The target is a bacterial DinB superfamily protein.

Target sequence: MNDFAALYHRDITRLRQEIDAYATEDALWLTTEGISNPAGNLCLHLIGNLRTFIGLGLGGYPYVRDRAAEFASRNIPKAELLAALDELLPIITDSVGKLSEEDLKKPYPDNPLGYEMSVGYFLIHLNGHLNYHLGQIDYHRRILTHNGAIPLASK

Starting binder sequence: VSELEELEELIEEEPEFDEDAREMGRLFLAAVREAGDEDKASKAAQKAAAIFKARGGSEETIRQVMHFVFINFY

Predicted starting complex, target first:
């Protein structure tokens, strides 16, 4: 498994652990002052983002994104989120894992940010986006559910 | 507050953005709103960048603004 695939595997595994660790399903959807988006919506958002730009864009896995629904949905059962993450993990690791070093230097199709960039460059952006929201989810969980830290995906 | 309204506030209030950067950000927002579908962010970015360059805007400013937009929207 190349370094990108290993890190995406680690971080999506951590996302699954974070969602699973919510003490109650309702807490996934709680908001409070200073938090615009609860963890349930951030989880759906990460799935949509990664399925679109990695699964579809690099791996050829069909996907129709509904970004508005990622943020409008409420009260989706934890088990459904976990099942979606279990589906996501092999799609992302396969899509990234089959990329050669030469593939990483190729232009990412259709300039999603409005300028030319390599596949490898965009994978760095996407990993940054994943970890940005993962951090938001971790603090949302700790603050709203009184759960302690979860070990980074060293397990 | 809608996701686009939050992004607009972030763009307008970003202290590192000069007037060119704010124009590029506004072009992106206009393109998203014209599409009527936030799932078309890639097409909106392409359109906004093309208009901005046609007005003499720099590639450097496009990258600066779209780095910011990416983490806050995509």
């Amino acid at each position: 498994m190349n370094d990108f695939a290993a890190l995406y595997h680690r971080d999506i595994t951590r996302l699954r652990q974070e969602i699973d660790a919510y003490a109650t399903e309702d807490a996934l959807w709680l908001t409070t002052e200073g938090i615009s988006n609860p963890a349930g919506n951030l989880c759906l958002h990460l799935i949509g983002n990664l399925r679109t730009f990695i699964g579809l864009g690099l791996g050829g896995y069909p996907y129709v994104r509904d970004r508005a629904a990622e943020f409008a949905s409420r009260n989706i059962p934890k088990a459904e989120l976990l099942a979606a993450l279990d589906e996501l993990l092999p799609i992302i690791t396969d899509s990234v894992g089959k990329l050669s070093e030469e593939d990483l230097k190729k232009p990412y199709p259709d300039n999603p940010l409005g300028y030319e960039m390599s596949v490898g460059y965009f994978l760095i952006h996407l990993n940054g986006h994943l970890n940005y929201h993962l951090g938001q989810i971790d603090y949302h969980r700790r603050i709203l559910t009184h759960n302690g830290a979860i070990p980074l995906a060293s397990k | 507050v809608s996701e686009l309204e939050e992004l607009e506030e972030l763009i307008e209030e970003e202290p590192e953005f000069d007037e060119d950067a704010r124009e590029m950000g506004r072009l992106f927002l206009a393109a998203v709103r014209e599409a009527g579908d936030e799932d078309k962010a890639s097409k909106a970015a392409q359109k906004a960048a093309a208009i901005f360059k046609a007005r003499g805007g720099s590639e450097e400013t496009i990258r600066q603004v779209m780095h910011f937009v990416f983490i806050n929207f995509y």

All the structures and binding effects that follow are predicted by computation, and none has been measured.

The starting binder is our first reference. Its Glu6 hydrogen-bonds to target Ser36, and its Ile62 grazes target Gly114 and Tyr115. Is E6G with I62F harmful or helpful? Harmful, apparently: predicted binding falls, so neither mutation is kept. The variant has no reliable placement on the target, but glycine may cost a hydrogen bond and loosen helix 1, or phenylalanine may be too bulky.

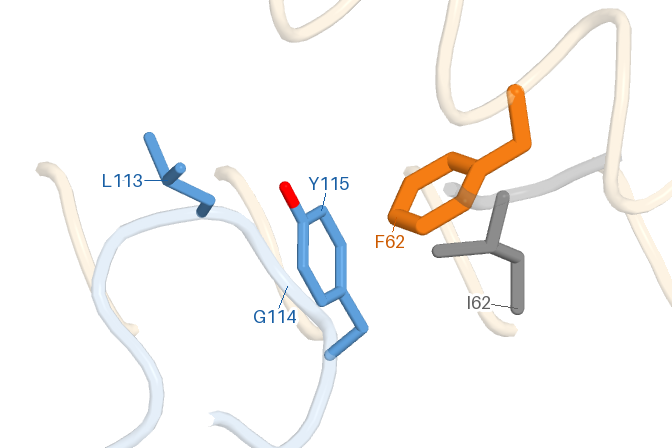
I62F beside target Leu113, Gly114 and Tyr115, with the old side chain gray, the new one orange and target residues blue. In every panel, a dashed line is a polar contact in that particular model; a bond that most other predictions lack is treated as absent in the text.

Binder Ala41 brushes target Pro112, while Phe70, on binder helix 4, nestles among target Leu113, Phe122, His125, Leu126 and His129. How does A41I with F70M change binding? It leaves predicted binding about as is, and the reference stands. Binder Ile41 just reaches target Arg67. Binder Met70 retains target Leu113, His125 and His129, although binder His67 loses its hydrogen bonds to target Tyr115 and Tyr121. A long, flexible hydrophobic side chain seems a passable substitute for the ring.

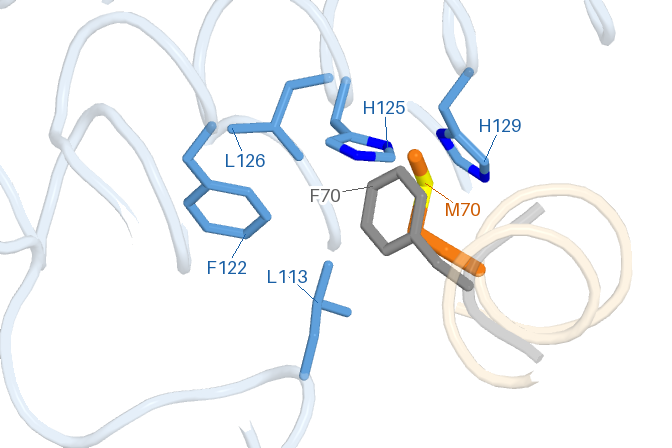
F70M among target Leu113, Phe122, His125, Leu126 and His129.

Binder Ser42 rests against target Pro112, and binder Met66 against target Leu113 and Tyr115. Is S42I with M66Y likely to strengthen binding? No, it is predicted to weaken it greatly, and both are dropped. No dependable bound structure emerges. Both mutations add bulk against the same target loop, so crowding is a plausible cause.

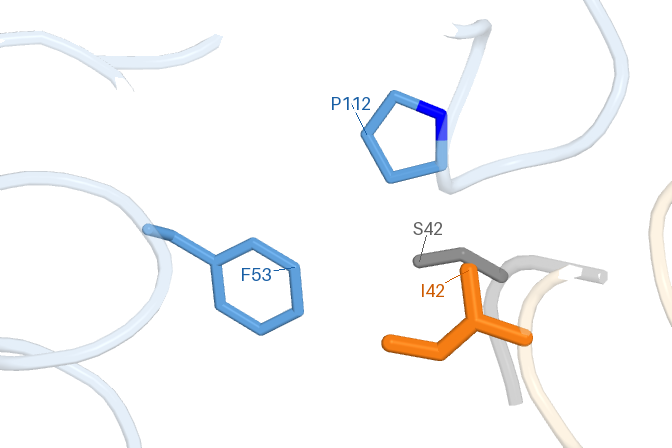
S42I near target Phe53 and Pro112, with the variant overlaid on the reference pose.

Gln46, on binder helix 3, hydrogen-bonds to the backbone of target Asp110. Binder Phe73 lies against target Arg67 and also bonds to it through its own backbone. How does binding shift, if at all, with Q46V and F73L? It shifts sharply downward in the prediction, so the reference stays. The new contacts cannot be read with confidence. Valine's side chain cannot make glutamine's hydrogen bond, and leucine offers the arginine no aromatic face, so either loss could matter.

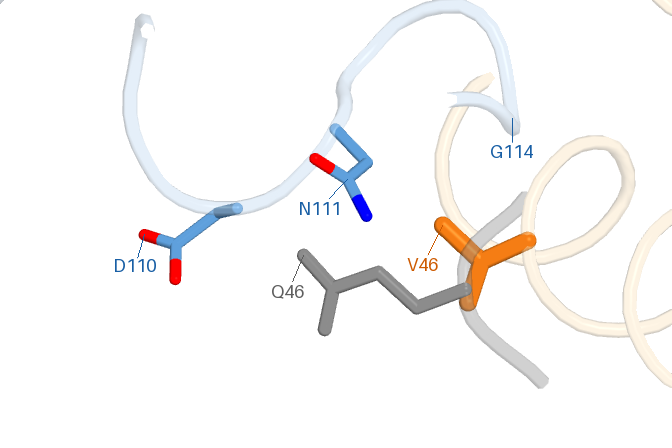
Q46V near target Asp110, Asn111 and Gly114.

Binder Glu38 forms a salt bridge with target Arg67. This step combines E38A with S42H, beside target Pro112, and F70A, in the pocket around target His125. Does the trio raise binding? It doesn't; it lowers computed binding a great deal and is set aside. The bound arrangement is uncertain. Alanine would leave the pocket largely empty, but the lost charge or the larger histidine could also contribute.

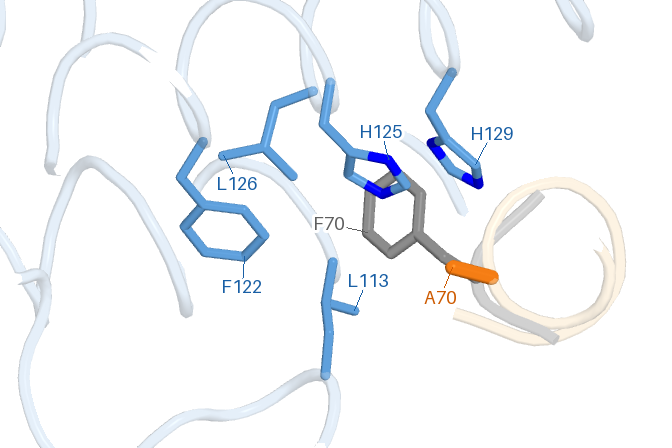
F70A among target Leu113, Phe122, His125, Leu126 and His129.

On binder helix 4, Arg63 leans on target Tyr115, two turns from the pocket-filling binder Phe70. Is R63M with F70V an improvement or a regression over the reference? A large predicted regression, and neither mutation goes forward. With no trustworthy complex to inspect, we can only infer why. Valine is hydrophobic, but it is short and branches close to the backbone, so it probably cannot reach as far as phenylalanine or methionine. Replacing the arginine may carry its own cost.

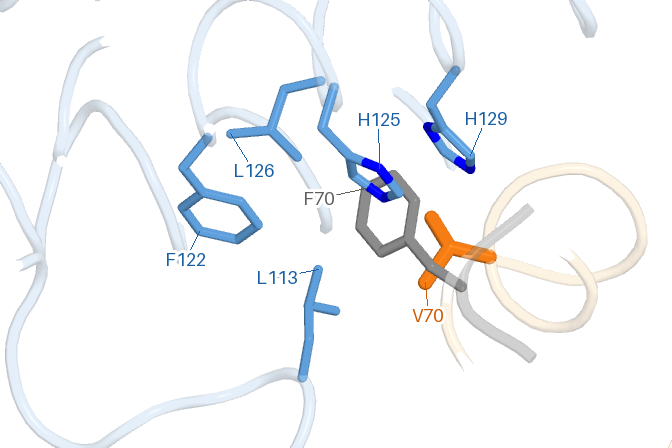
F70V among target Leu113, Phe122, His125, Leu126 and His129.

Near the binder's N-terminus, Glu3 touches target Phe71. Asp39, in a binder loop, hydrogen-bonds to the backbone of target Arg67 and sits against both that residue and target Asp66. Is E3V with D39S harmful or helpful? Helpful, apparently: predicted binding rises, and this variant becomes the reference. Binder Val3 still meets target Phe71, binder Ser39 bonds to the backbones of target Arg65 and Arg67, and binder Glu38 settles against target Arg67. Serine probably relieves the repulsion between two aspartates while preserving hydrogen bonding, though the step does not separate its effect from the valine's.

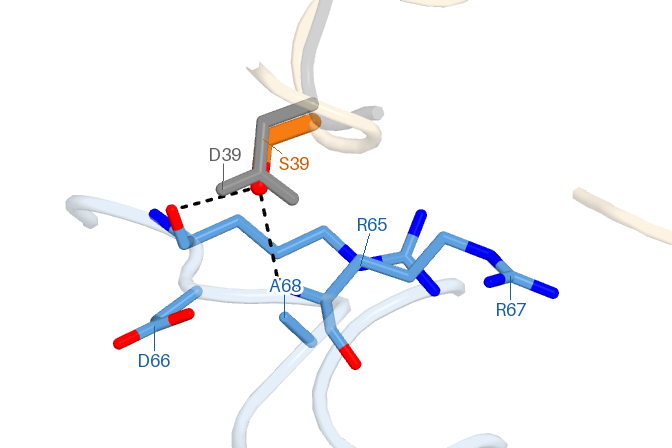
D39S beside target Arg65, Asp66, Arg67 and Ala68.

Now take R63A, F70L and F73N together, at binder positions that touch target Tyr115, the pocket around target His125, and target Arg67, respectively. What do they do to binding? They erode it severely in the prediction, and the reference is unchanged. The variant cannot be placed with any certainty. All three side chains become smaller and two aromatic rings disappear, so packing probably thins along much of helix 4, but no single mutation can be blamed.

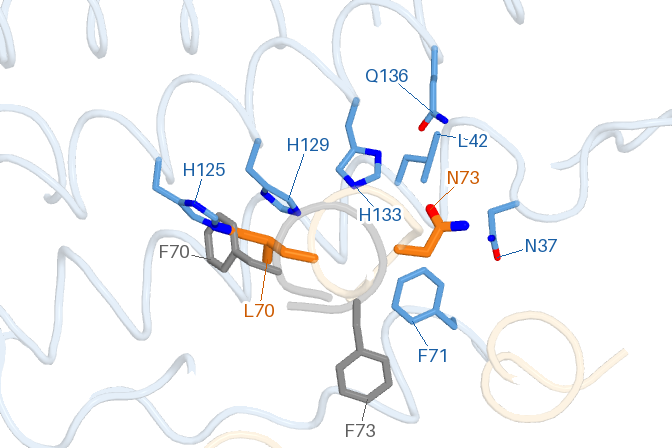
F70L and F73N, with target residues including Phe71, His125, His129 and His133.

Binder Glu6 hydrogen-bonds to target Ser36, and Ala45, on binder helix 3, presses its methyl group against target Leu113. Is E6K with A45G likely to strengthen binding? No, it is expected to weaken it considerably, so both are discarded. Binder Lys6 only skims target Ser36 and Asn37, as binder Gly45 does target Asn111, Pro112 and Gly114. Binder Lys43 and Phe70 pick up contacts, but binder Ser39 loses its bonds to the target backbone and binder Ser42 leaves target Pro112. Glycine may remove a snug contact and destabilize the helix, and the charge reversal may add to the damage.

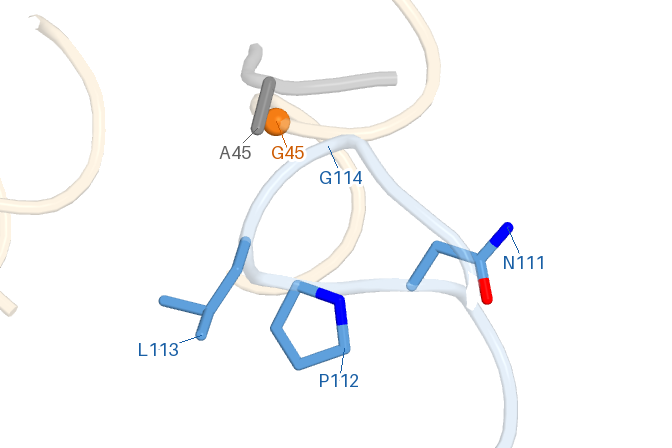
A45G beside target Asn111, Pro112, Leu113 and Gly114.

Binder Ala49 sits against target Gly114, and binder Met66 against target Leu113. Can you tell how binding shifts with A49Q and M66Q? It shifts far downward, by the computation, and we keep the reference. No credible bound structure is available. Glutamine may be too long for the space at position 49, and its polar amide is probably a poorer neighbor for a leucine than methionine is.

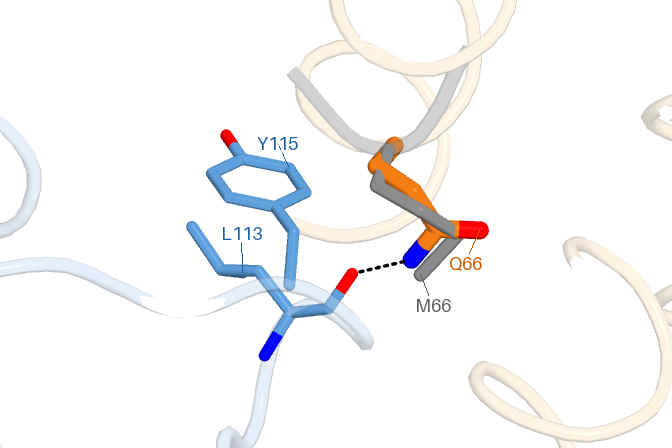
M66Q beside target Leu113 and Tyr115.

In the current reference, binder His67 contacts target His125, and binder Ile71 contacts target His129 and Tyr132. The binder's terminal Tyr74 lies against target Phe53, Pro112 and Leu113 and hydrogen-bonds to the proline's backbone. Does the combination of H67D, I71M and Y74F raise binding? It does in the prediction, and all three enter the reference. Binder Asp67 hydrogen-bonds to target Tyr115, Tyr121 and His125, while binder Met71 keeps the isoleucine's partners. Binder Phe74 gives up target Pro112, whose backbone now bonds to binder Ser42. A carboxylate is a good acceptor for tyrosine and histidine donors, which makes the aspartate an attractive explanation, although it is not tested alone.

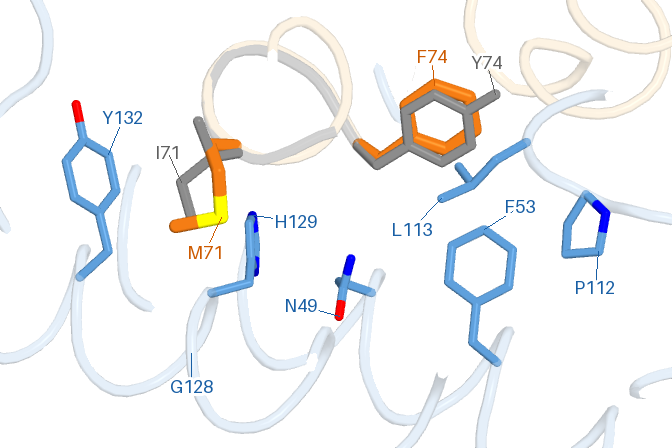
Y74F and I71M, with target residues including Phe53, Pro112, Leu113, His129 and Tyr132.

Binder Ile62 and Arg63 both now rest on target Tyr115. Is I62V with R63K an improvement or a regression? Neither; its predicted binding is on par with the reference, which we retain. Both new side chains still touch target Tyr115, and binder Lys63 also reaches target Tyr121. These conservative mutations appear to preserve enough nonpolar surface against the ring.

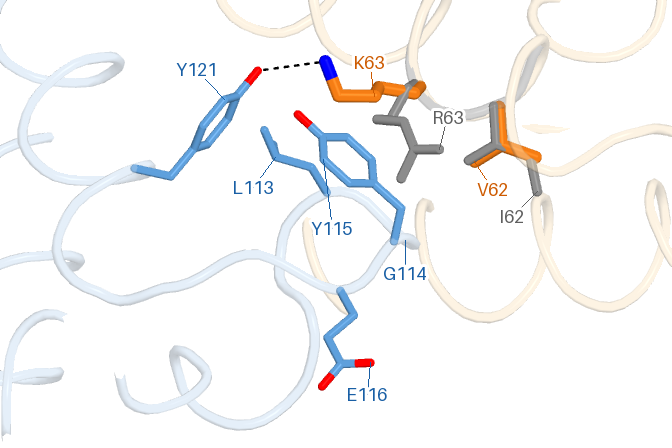
I62V and R63K near target Leu113, Gly114, Tyr115, Glu116 and Tyr121.

Binder Val3 now makes only glancing contact with target Arg67, and Ala35, on binder helix 2, has no consistent target partner. Is V3E with A35L harmful or helpful? Helpful, the prediction says, and the pair is carried forward. The restored binder Glu3 forms a salt bridge with target Arg67 and touches target Phe71. Elsewhere, binder Arg63 bonds to the backbone of target Glu116, and binder Met71 reaches target His125. The charge pairing is a plausible benefit. Binder Leu35 still has no regular partner, so the contacts do not explain any part it plays.

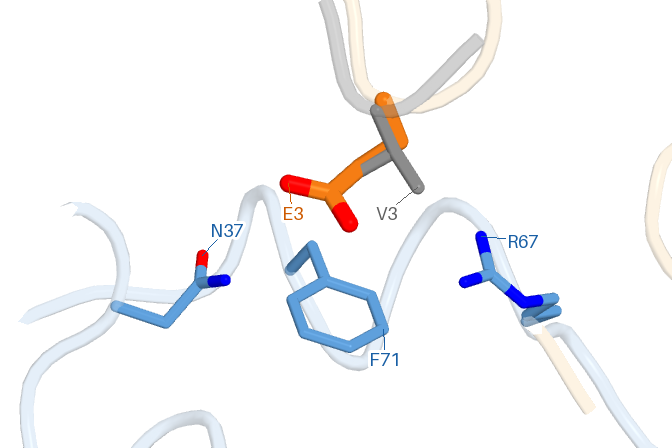
V3E near target Asn37, Arg67 and Phe71.

Binder Glu38 lies along target Arg67 and pairs with its charge, while binder Met71 spans target His125, Gly128, His129 and Tyr132. How does E38F with M71I change binding? It erodes modelled binding, so the reference holds. Binder Phe38 touches the arginine but cannot form a salt bridge. Binder Ile71 gains a backbone hydrogen bond to target His133 yet loses target His125 and Gly128. Binder Glu59 makes new contacts, while binder Glu3, Glu6 and Ser39 shed some. The missing charge and the shorter reach are both reasonable suspects.

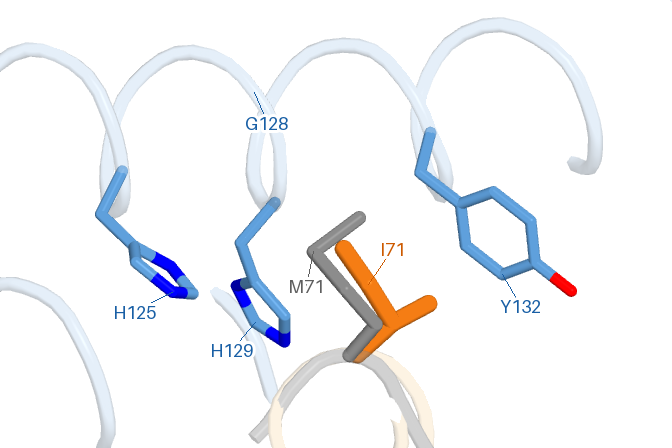
M71I beside target His125, Gly128, His129 and Tyr132.

Binder Ala45 meets target Leu113, and binder Arg63 touches target Tyr115 while bonding to the backbone of target Glu116. Is A45Y with R63L likely to strengthen binding? No, predicted binding drops steeply, and neither is adopted. Where this variant would sit is unclear. Tyrosine probably overfills a space suited to a methyl group, and leucine's side chain cannot supply the arginine's hydrogen bond.

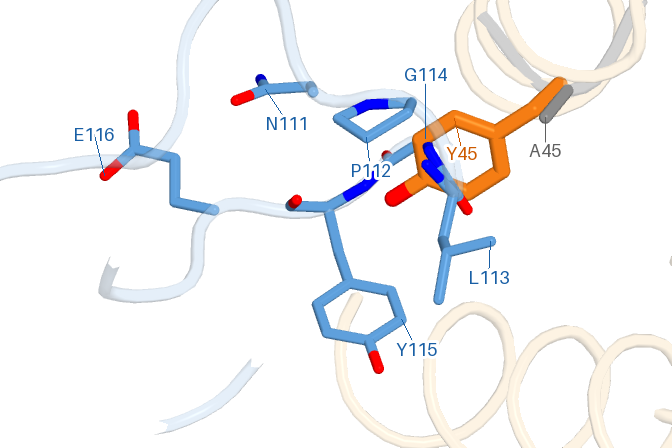
A45Y against the target loop from Asn111 to Glu116, with the variant overlaid on the reference pose.

Binder Glu3 pairs with target Arg67 and touches target Phe71. Binder Phe74 rests on target Phe53 and Leu113, its backbone bonded to target Asn49 and Arg65. Which way, if any, does binding shift with E3D and F74Y? It shifts upward in the prediction, and both are kept. Binder Tyr74 regains its packing and hydrogen bond with target Pro112. Binder Asp3 hardly reaches target Arg67, but the backbones of binder Val1 and Ser2 now bond to that arginine, and Ser2 meets target Phe71. Hydrogen bonds are lost from binder Glu6, Ser42 and Asp67 to target Ser36, Pro112 and Tyr121, respectively. The restored hydroxyl, the rearranged N-terminus or both may outweigh those losses.

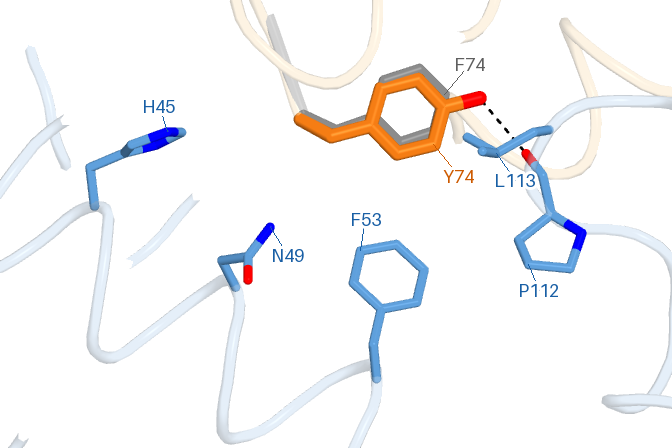
F74Y among target His45, Asn49, Phe53, Pro112 and Leu113.

This last reference is the best design overall, predicted to bind far better than the start. It differs from the starting binder by E3D, A35L, D39S, H67D and I71M.

Final binder sequence: VSDLEELEELIEEEPEFDEDAREMGRLFLAAVRELGDESKASKAAQKAAAIFKARGGSEETIRQVMDFVFMNFY

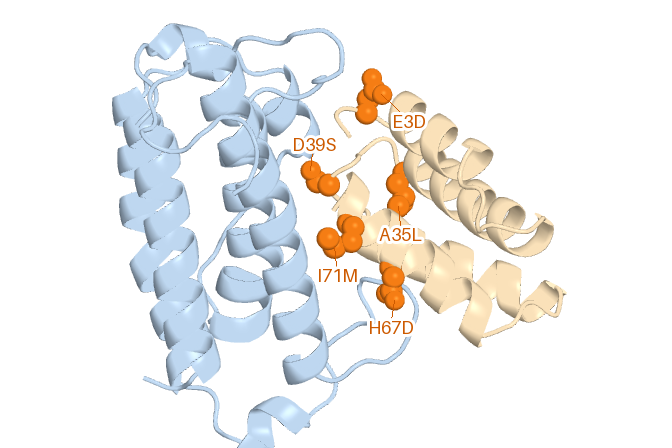
The final complex, with the target pale blue, the binder pale orange and the side chains that differ from the start as orange spheres.

So what does this target want from a binder? Since every step changes several residues, the lessons for single positions are inferences. The predictions favor a hydrophobic face on binder helix 4, with Phe70 filling the pocket around target Leu113 and His125, flanked by binder Met66, Met71 and Phe73. Methionine seems tolerable at position 70, as do valine at 62 and lysine at 63. Along binder helix 3, they favor small residues at 42, 45 and 49, fitted closely to the target loop from Pro112 to Gly114, and a hydrogen-bonding glutamine at 46.

Around that core, the predictions favor well-matched polar groups on the binder: aspartate at 67 for target Tyr115 and His125, glutamate at 38 for target Arg67, neutral serine at 39 beside target Asp66, and tyrosine at 74 for target Phe53 and Pro112. An N-terminus that engages target Arg67 also seems useful. They disfavor variants that shrink binder position 70, crowd the target loop, put glycine at 45, replace Met66 with glutamine or tyrosine, or strip the charge from 38 or the ring from 73.